Reshaping a nanobody against a Streptomyces SRPBCC protein

A tryptophan sits on one strand of our target, an SRPBCC family protein from Streptomyces, with arginines scattered over the neighboring strands and loops. The binder is a 117-residue nanobody.

Target sequence: MSDTISSETTPAQSGHRPPPSVLAHFPDLEGKHAKLWQRVRRSTFLPGADRLQVWEAATRLDGINAELAPVMRMTVPRAMRGDRPSLADVPLAEPLGRSWILLGRILPYDYDDVTIAEREEGHRFLEVSRMSSAHAWIHERTVDDRPGGAVLTDQLTYLLKPHLRPITPLYRRTVEQLFAHRHRRVARRFARLAPRPAD

Starting nanobody: QVQLVESGGGLVQSGDSLRLSCTASGRLFSDDPMGWYRQAPGKRRELVADILTPDLIEYADSVKGRFTISRDNTKDTVYLQMNSLKPEDTAVYYCNAENTRIYRFYWGKGTQVTVSS

A model of the two together, with the target as the first chain:
């Protein structure tokens, strides 16, 4: 059964305290109330896509920036400046440096102090980072096989700094819209690359 | 394709100043990052300073207040003014650039800076 591009967003939620193994990366946050933790999740089925090709695009910084374009660009963290930098190739549990988030190409808006805590090659990474806007930014990205293609899933769990808590719904909507945009970009890319029938 | 040529290194005394320059040949845009890294013997290469956008500059904590990075886009040249040099600043200094449209990184061959006590 051939499917069209489809996507599913879980409604925005609060009260999603990360499990203890993830919180171990944020010892200063163990006392924070569960209701302060926000979660956004989006899954998108990519008809005809090869899981490993999606994984490569979803972990290379040029692929991530292609997802963000043209609205945003992230700078390459100083520890990743080499040929074809990829989150698939970095050491685990080690800060990689700030990735600045730029509106368009030049206006710094935020930064992501990137750390990859866990990785399952070809399938999953878990980022546990701090941002200028958030005490914790936990990003799980997975790529899974499904009959007829692959599924890209992003789950964000984050805790805003106190001065931004009054705009929690706006911030959450912005995150939802950003990942909807990113998933549309990936879906369009892999629709153009639809694989030839198996010989 | 971009080639980077550093100059300005040398042997100086503690407390002295040096100015490094790095000229890019090839096509870089004014919003493409350029910067400086250094590597002392037996140590990993580390950031010294970079210009990530025209308005966004990063410095290593160890050089803040002593080093200043600047850029002349009409000459595709980045400079590193190094003041109050310390023996700990002794290293090979490498110029770096990124073409952000194709995500290619370029490195110079480096210039030696030696600071004697």
């Amino acid at each position: 059964m051939s499917d069209t591009i489809s996507s599913e967003t879980t409604p925005a939620q609060s009260g999603h305290r990360p499990p203890p193994s993830v919180l171990a990366h944020f010892p200063d946050l163990e006392g924070k109330h569960a209701k302060l933790w926000q979660r956004v999740r989006r899954s998108t089925f990519l008809p005809g896509a090869d899981r490993l090709q999606v994984w490569e695009a979803a972990t290379r910084l040029d692929g991530i920036n292609a997802e963000l374009a043209p609205v945003m660009r992230m700078t390459v963290p100083r520890a990743m400046r080499g040929d074809r930098p990829s989150l698939a190739d970095v050491p685990l549990a080690e800060p990689l440096g700030r990735s600045w988030i730029l509106l368009g190409r030049i206006l710094p808006y935020d930064y992501d102090d990137v750390t990859i805590a866990e990785r399952e090659e070809g399938h999953r990474f878990l980022e546990v980072s701090r941002m200028s806007s958030a005490h914790a930014w936990i990003h799980e990205r997975t790529v899974d096989d499904r009959p007829g293609g692959a599924v890209l899933t992003d789950q964000l769990t984050y805790l805003l700094k106190p001065h931004l808590r009054p705009i929690t719904p706006l911030y959450r909507r912005t995150v939802e819209q950003l990942f909807a945009h990113r998933h549309r970009r990936v879906a369009r890319r892999f629709a153009r690359l639809a694989p030839r029938p198996a010989d | 394709q971009v080639q980077l040529v550093e100059s300005g290194g040398g042997l100086v005394q503690s407390g002295d100043s040096l100015r490094l320059s790095c000229t890019a040949s090839g096509r870089l845009f004014s919003d493409d990052p350029m910067g400086w890294y250094r590597q002392a013997p037996g140590k990993r290469r580390e950031l010294v300073a970079d210009i990530l956008t025209p308005d966004l500059i990063e410095y290593a904590d160890s050089v803040k207040g002593r080093f200043t990075i600047s850029r002349d886009n009409t000459k595709d040249t980045v400079y590193l003014q190094m003041n109050s040099l310390k023996p700990e600043d002794t290293a090979v200094y490498y110029c770096n650039a990124e073409n952000t449209r194709i995500y290619r990184f370029y490195w110079g061959k480096g210039t030696q800076v030696t600071v004697s006590s």

Numbering runs sequentially along each chain, with no antibody scheme. All structures here are models, and every effect on binding is an estimate that has not been tested experimentally. Each mutant is built on the current lead, the best design so far, and compared with it. The starting nanobody has no reliable binding pose.

1. What happens with D31F in CDR1 and Y103K in CDR3? Without a settled pose, neither old residue has a known partner. Predicted affinity stays about the same. The mutant has no reliable pose either, so little can be read into its chemistry, and neither edit is kept.

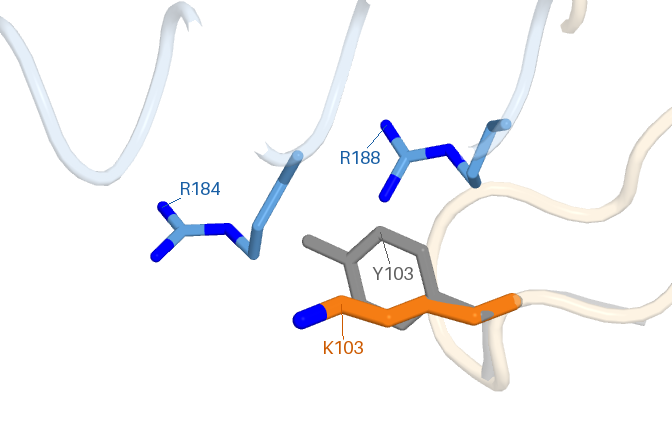
Y103K near target R184 and R188, with the old side chain in gray, the new one in orange and target residues in blue. Dashes in these pictures mark polar contacts in a single prediction; the text counts only contacts that most of the models share.

2. What does T53V do in CDR2? The threonine has no contacts we can trust. This mutant is predicted to bind better and becomes the current lead. A pose emerges, with V53 lightly brushing target R73, L102, R105 and I106. Exchanging a hydroxyl for a methyl probably suits the nonpolar leucine and isoleucine there.

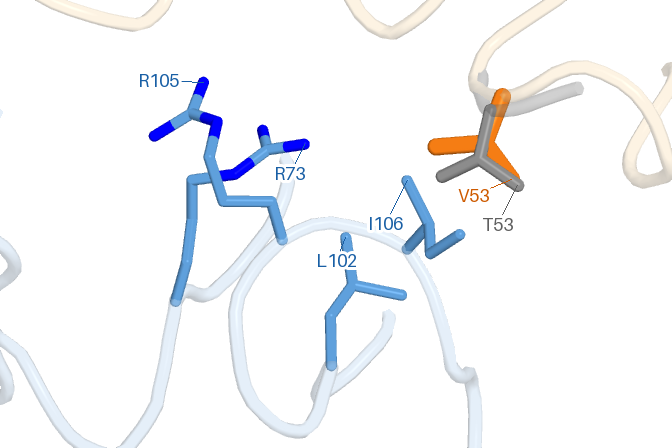
T53V with target R73, L102, R105 and I106.

3. How does Y103H fare in CDR3? The tyrosine rests against target D62 and N65. Predicted affinity falls sharply, and the edit is dropped. The model no longer places the nanobody reliably, suggesting that this version of the interface leans on the larger ring.

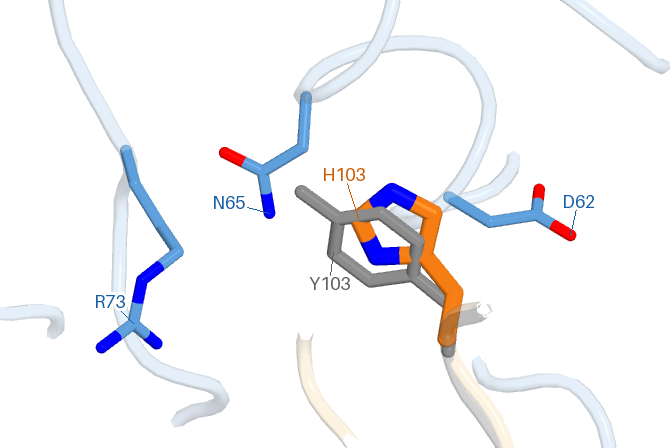
Y103H overlaid beside target D62, N65 and R73.

4. What about L56N in CDR2? The leucine lies against the target's tryptophan, W100. Predicted binding is far weaker, so leucine stays. The mutant has no dependable pose, plausibly because a polar amide is a poor substitute for hydrocarbon against an indole ring.

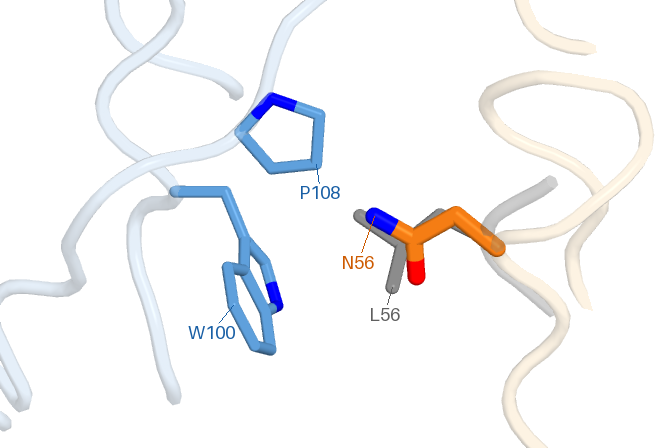
L56N overlaid beside target W100 and P108.

5. What comes of D50Y in CDR2? The aspartate forms a salt bridge with target R81. Predicted affinity rises substantially, and the edit joins T53V in the current lead. Y50 now packs against R81, while binder L56 gains a contact with target P108. An aromatic ring can lie along an arginine's chain and flat charged tip, which may be worth more here than the ion pair.

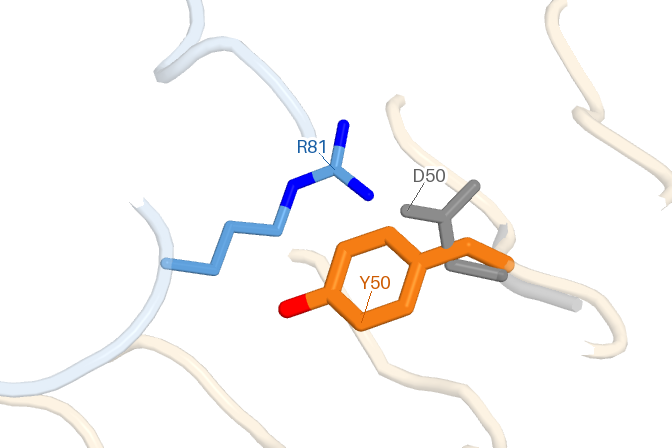
D50Y with target R81.

6. How does F105Y play out in CDR3? The phenylalanine nestles among target V76, R81, G82 and P85. The edit is expected to hurt badly and is set aside. Tyrosine touches the same residues, so the contacts don't explain the loss. Its hydroxyl may be hard to accommodate in this largely nonpolar spot.

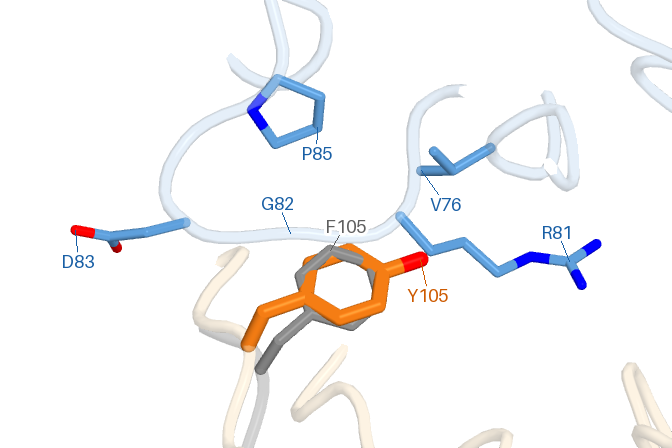
F105Y with target V76, R81, G82, D83 and P85.

7. What if CDR3 takes both E98L and Y103K? E98 only grazes target V76, and Y103 sits against D62 and N65. The mutant is predicted to bind much worse, and neither edit survives. The nanobody adopts a different pose, with L98 against target Y109. K103 packs on Y109 and S133, hydrogen bonds to S132 and the Y109 backbone, and forms a salt bridge with D110. These new bonds apparently cannot replace the old arrangement, though neither edit can be blamed alone.

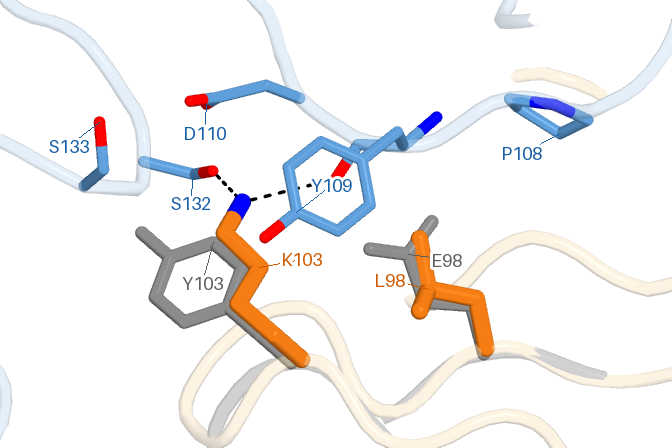
Y103K and E98L with target P108, Y109, D110, S132 and S133.

8. And Y103H together with R104Q? In CDR3, Y103 still touches target D62 and N65, while R104 has no consistent partner. Predicted binding is stronger, and both edits enter the current lead. H103 packs against D62, and Q104 has no lasting contact. Removing a positive charge may ease the approach to an arginine-rich surface. But Y103H alone was predicted to hurt before Y50 was present, so we cannot separate the effect of R104Q from that of the changed background.

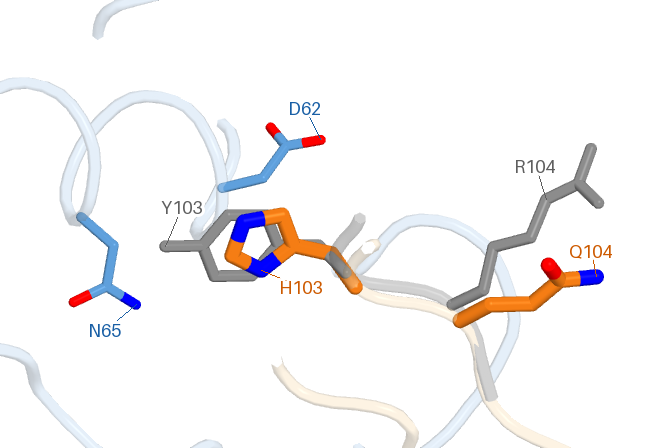
Y103H and R104Q with target D62 and N65.

9. What does the reversion Y50D do in this setting? The CDR2 tyrosine packs against target R81. Predicted affinity drops steeply, and tyrosine is retained. The pose becomes uncertain, which supports the idea that the ring serves this arginine better than an opposite charge does.

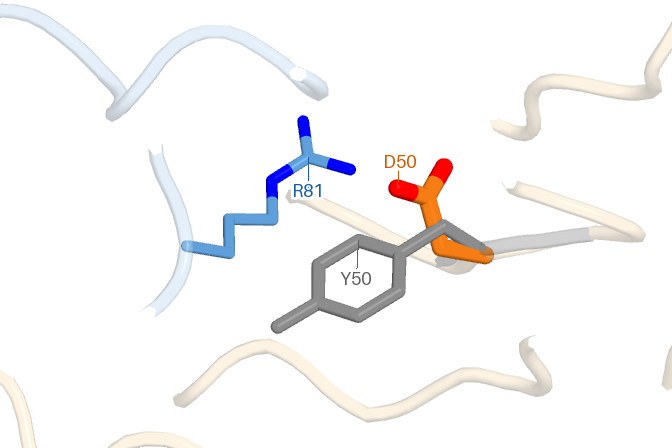
Y50D overlaid beside target R81.

10. How do D31Q and F105N fare as a pair? In CDR1, D31 makes a salt bridge with target R105. In CDR3, the binder's F105 contacts V76, R81, G82 and P85. Together the edits are expected to hurt greatly, and both are discarded. No reliable pose remains. Losing the charge, the ring or both could be responsible.

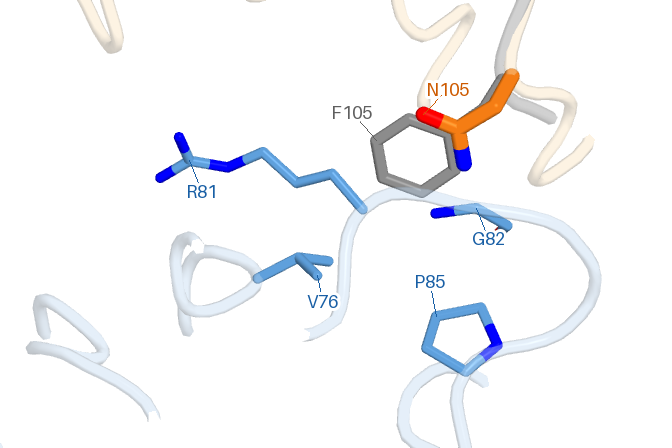
F105N overlaid beside target V76, R81, G82 and P85.

11. What happens with Y50L? This edit replaces the CDR2 ring on target R81 with a branched hydrocarbon. The mutant is predicted to bind far worse, leaving the current lead unchanged. Its placement is uncertain too. Nonpolar character alone seems insufficient, perhaps because leucine lacks tyrosine's reach and flat face.

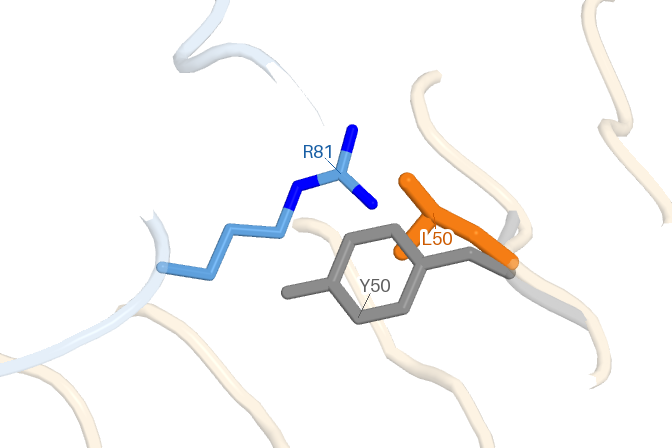
Y50L overlaid beside target R81.

12. Where does L56F take us? The CDR2 leucine now touches both target W100 and P108. Predicted affinity falls, so the edit is left out. Phenylalanine keeps both partners, and the contacts offer no clear cause. Considered alongside L56N, the result suggests a preference for a nonpolar side chain of leucine's size and shape.

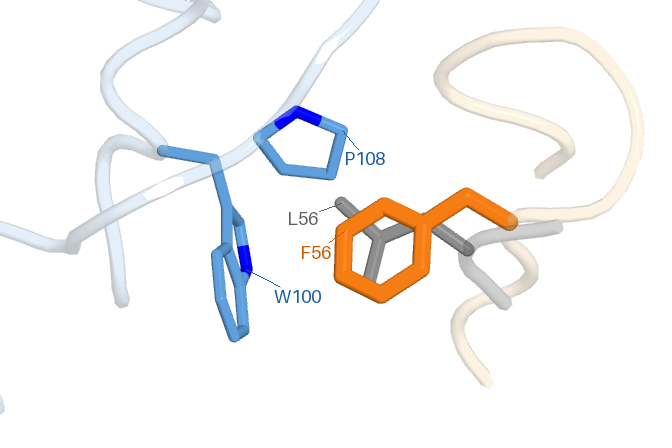
L56F with target W100 and P108.

13. What is the effect of the charge swap R101E in CDR3? The binder's arginine packs against target R105, bringing two positive charges close. Predicted binding is much weaker, and arginine stays. E101 finds no steady partner despite its complementary charge. The packing of the long arginine side chain may outweigh the repulsion.

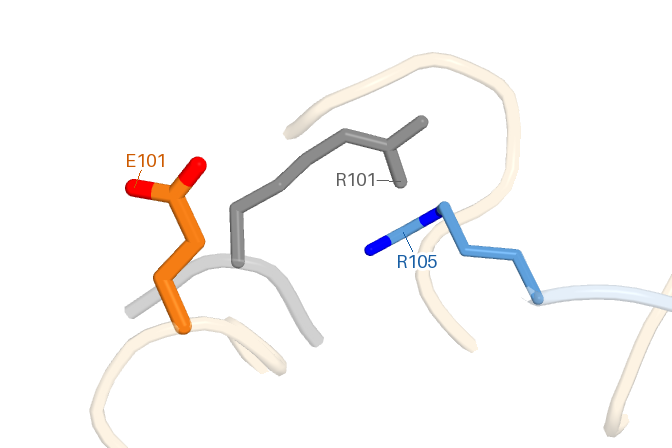
R101E with target R105.

14. How about Y50N? Here an amide replaces the CDR2 tyrosine lying against target R81. Predicted affinity falls a long way, and the edit is not adopted. The model again fails to settle on a pose. Aspartate, leucine and asparagine all lack an aromatic ring, the likeliest common reason for their results.

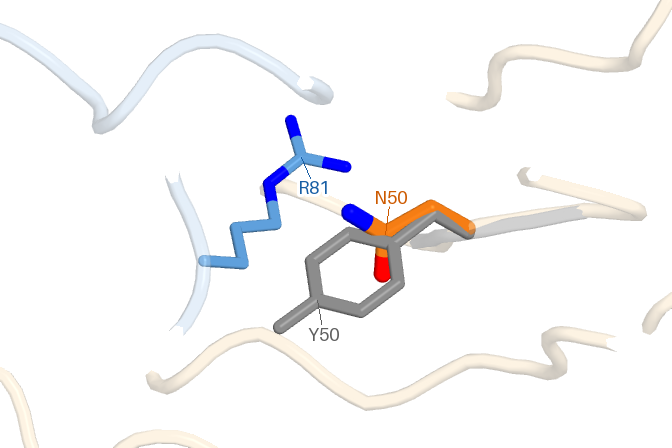
Y50N overlaid beside target R81.

15. What does F105Y do now that H103 and Q104 precede it in CDR3? The phenylalanine still contacts target V76, R81, G82 and P85. The mutant is predicted to bind much worse, so phenylalanine remains. This time tyrosine keeps G82 and P85 but loses V76 and R81. The added hydroxyl appears to be a poor fit in both backgrounds.

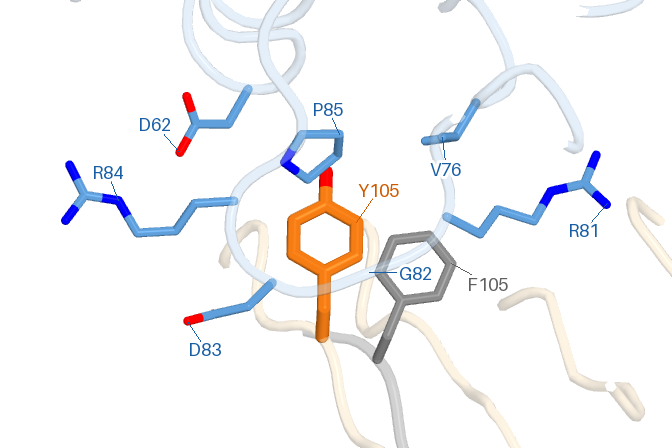
F105Y with target V76, R81, G82, P85 and neighboring residues.

The best design overall is mutant 8, carrying D50Y, T53V, Y103H and R104Q. It has a confidently modeled interface and is predicted to bind far better than the starting nanobody.

Final nanobody: QVQLVESGGGLVQSGDSLRLSCTASGRLFSDDPMGWYRQAPGKRRELVAYILVPDLIEYADSVKGRFTISRDNTKDTVYLQMNSLKPEDTAVYYCNAENTRIHQFYWGKGTQVTVSS

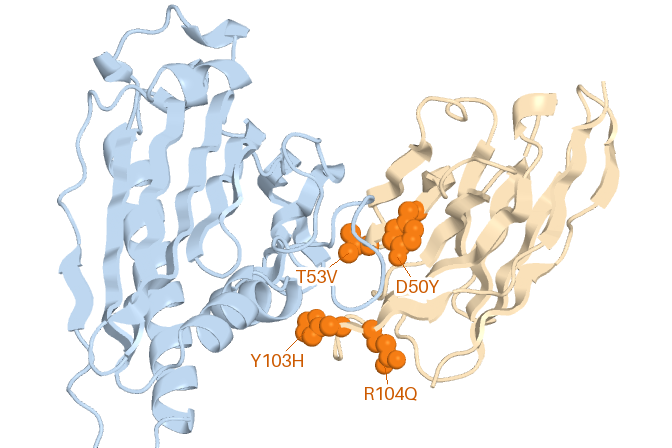
The final complex, with the target in pale blue, the binder in pale orange and side chains that differ from the start as orange spheres.

So what does this target want? The predictions favor aromatic packing around its R81: tyrosine at binder position 50, and phenylalanine at 105, which also reaches V76, G82 and P85. In CDR2 they favor modest nonpolar side chains, with V53 against target I106 and L56 against W100 and P108. Target R105 is met by binder R101 through packing, D31 through a salt bridge and T100 through a hydrogen bond. Histidine at binder 103, against D62, is favored only in the company of Y50 and Q104.

Other modeled contacts were never varied. Binder Y37 hydrogen bonds to the backbone of target R78 and packs on R81, L47 rests on R78, L52 touches T75, T100 touches R73, and E58 forms a salt bridge with R81.

The predictions argue against smaller, nonaromatic residues at binder 50, asparagine or phenylalanine at 56, and tyrosine at 105. They also warn against answering every target arginine with an acid: at binder positions 50 and 101, the side chain that packs is predicted to bind better than the one with the opposite charge.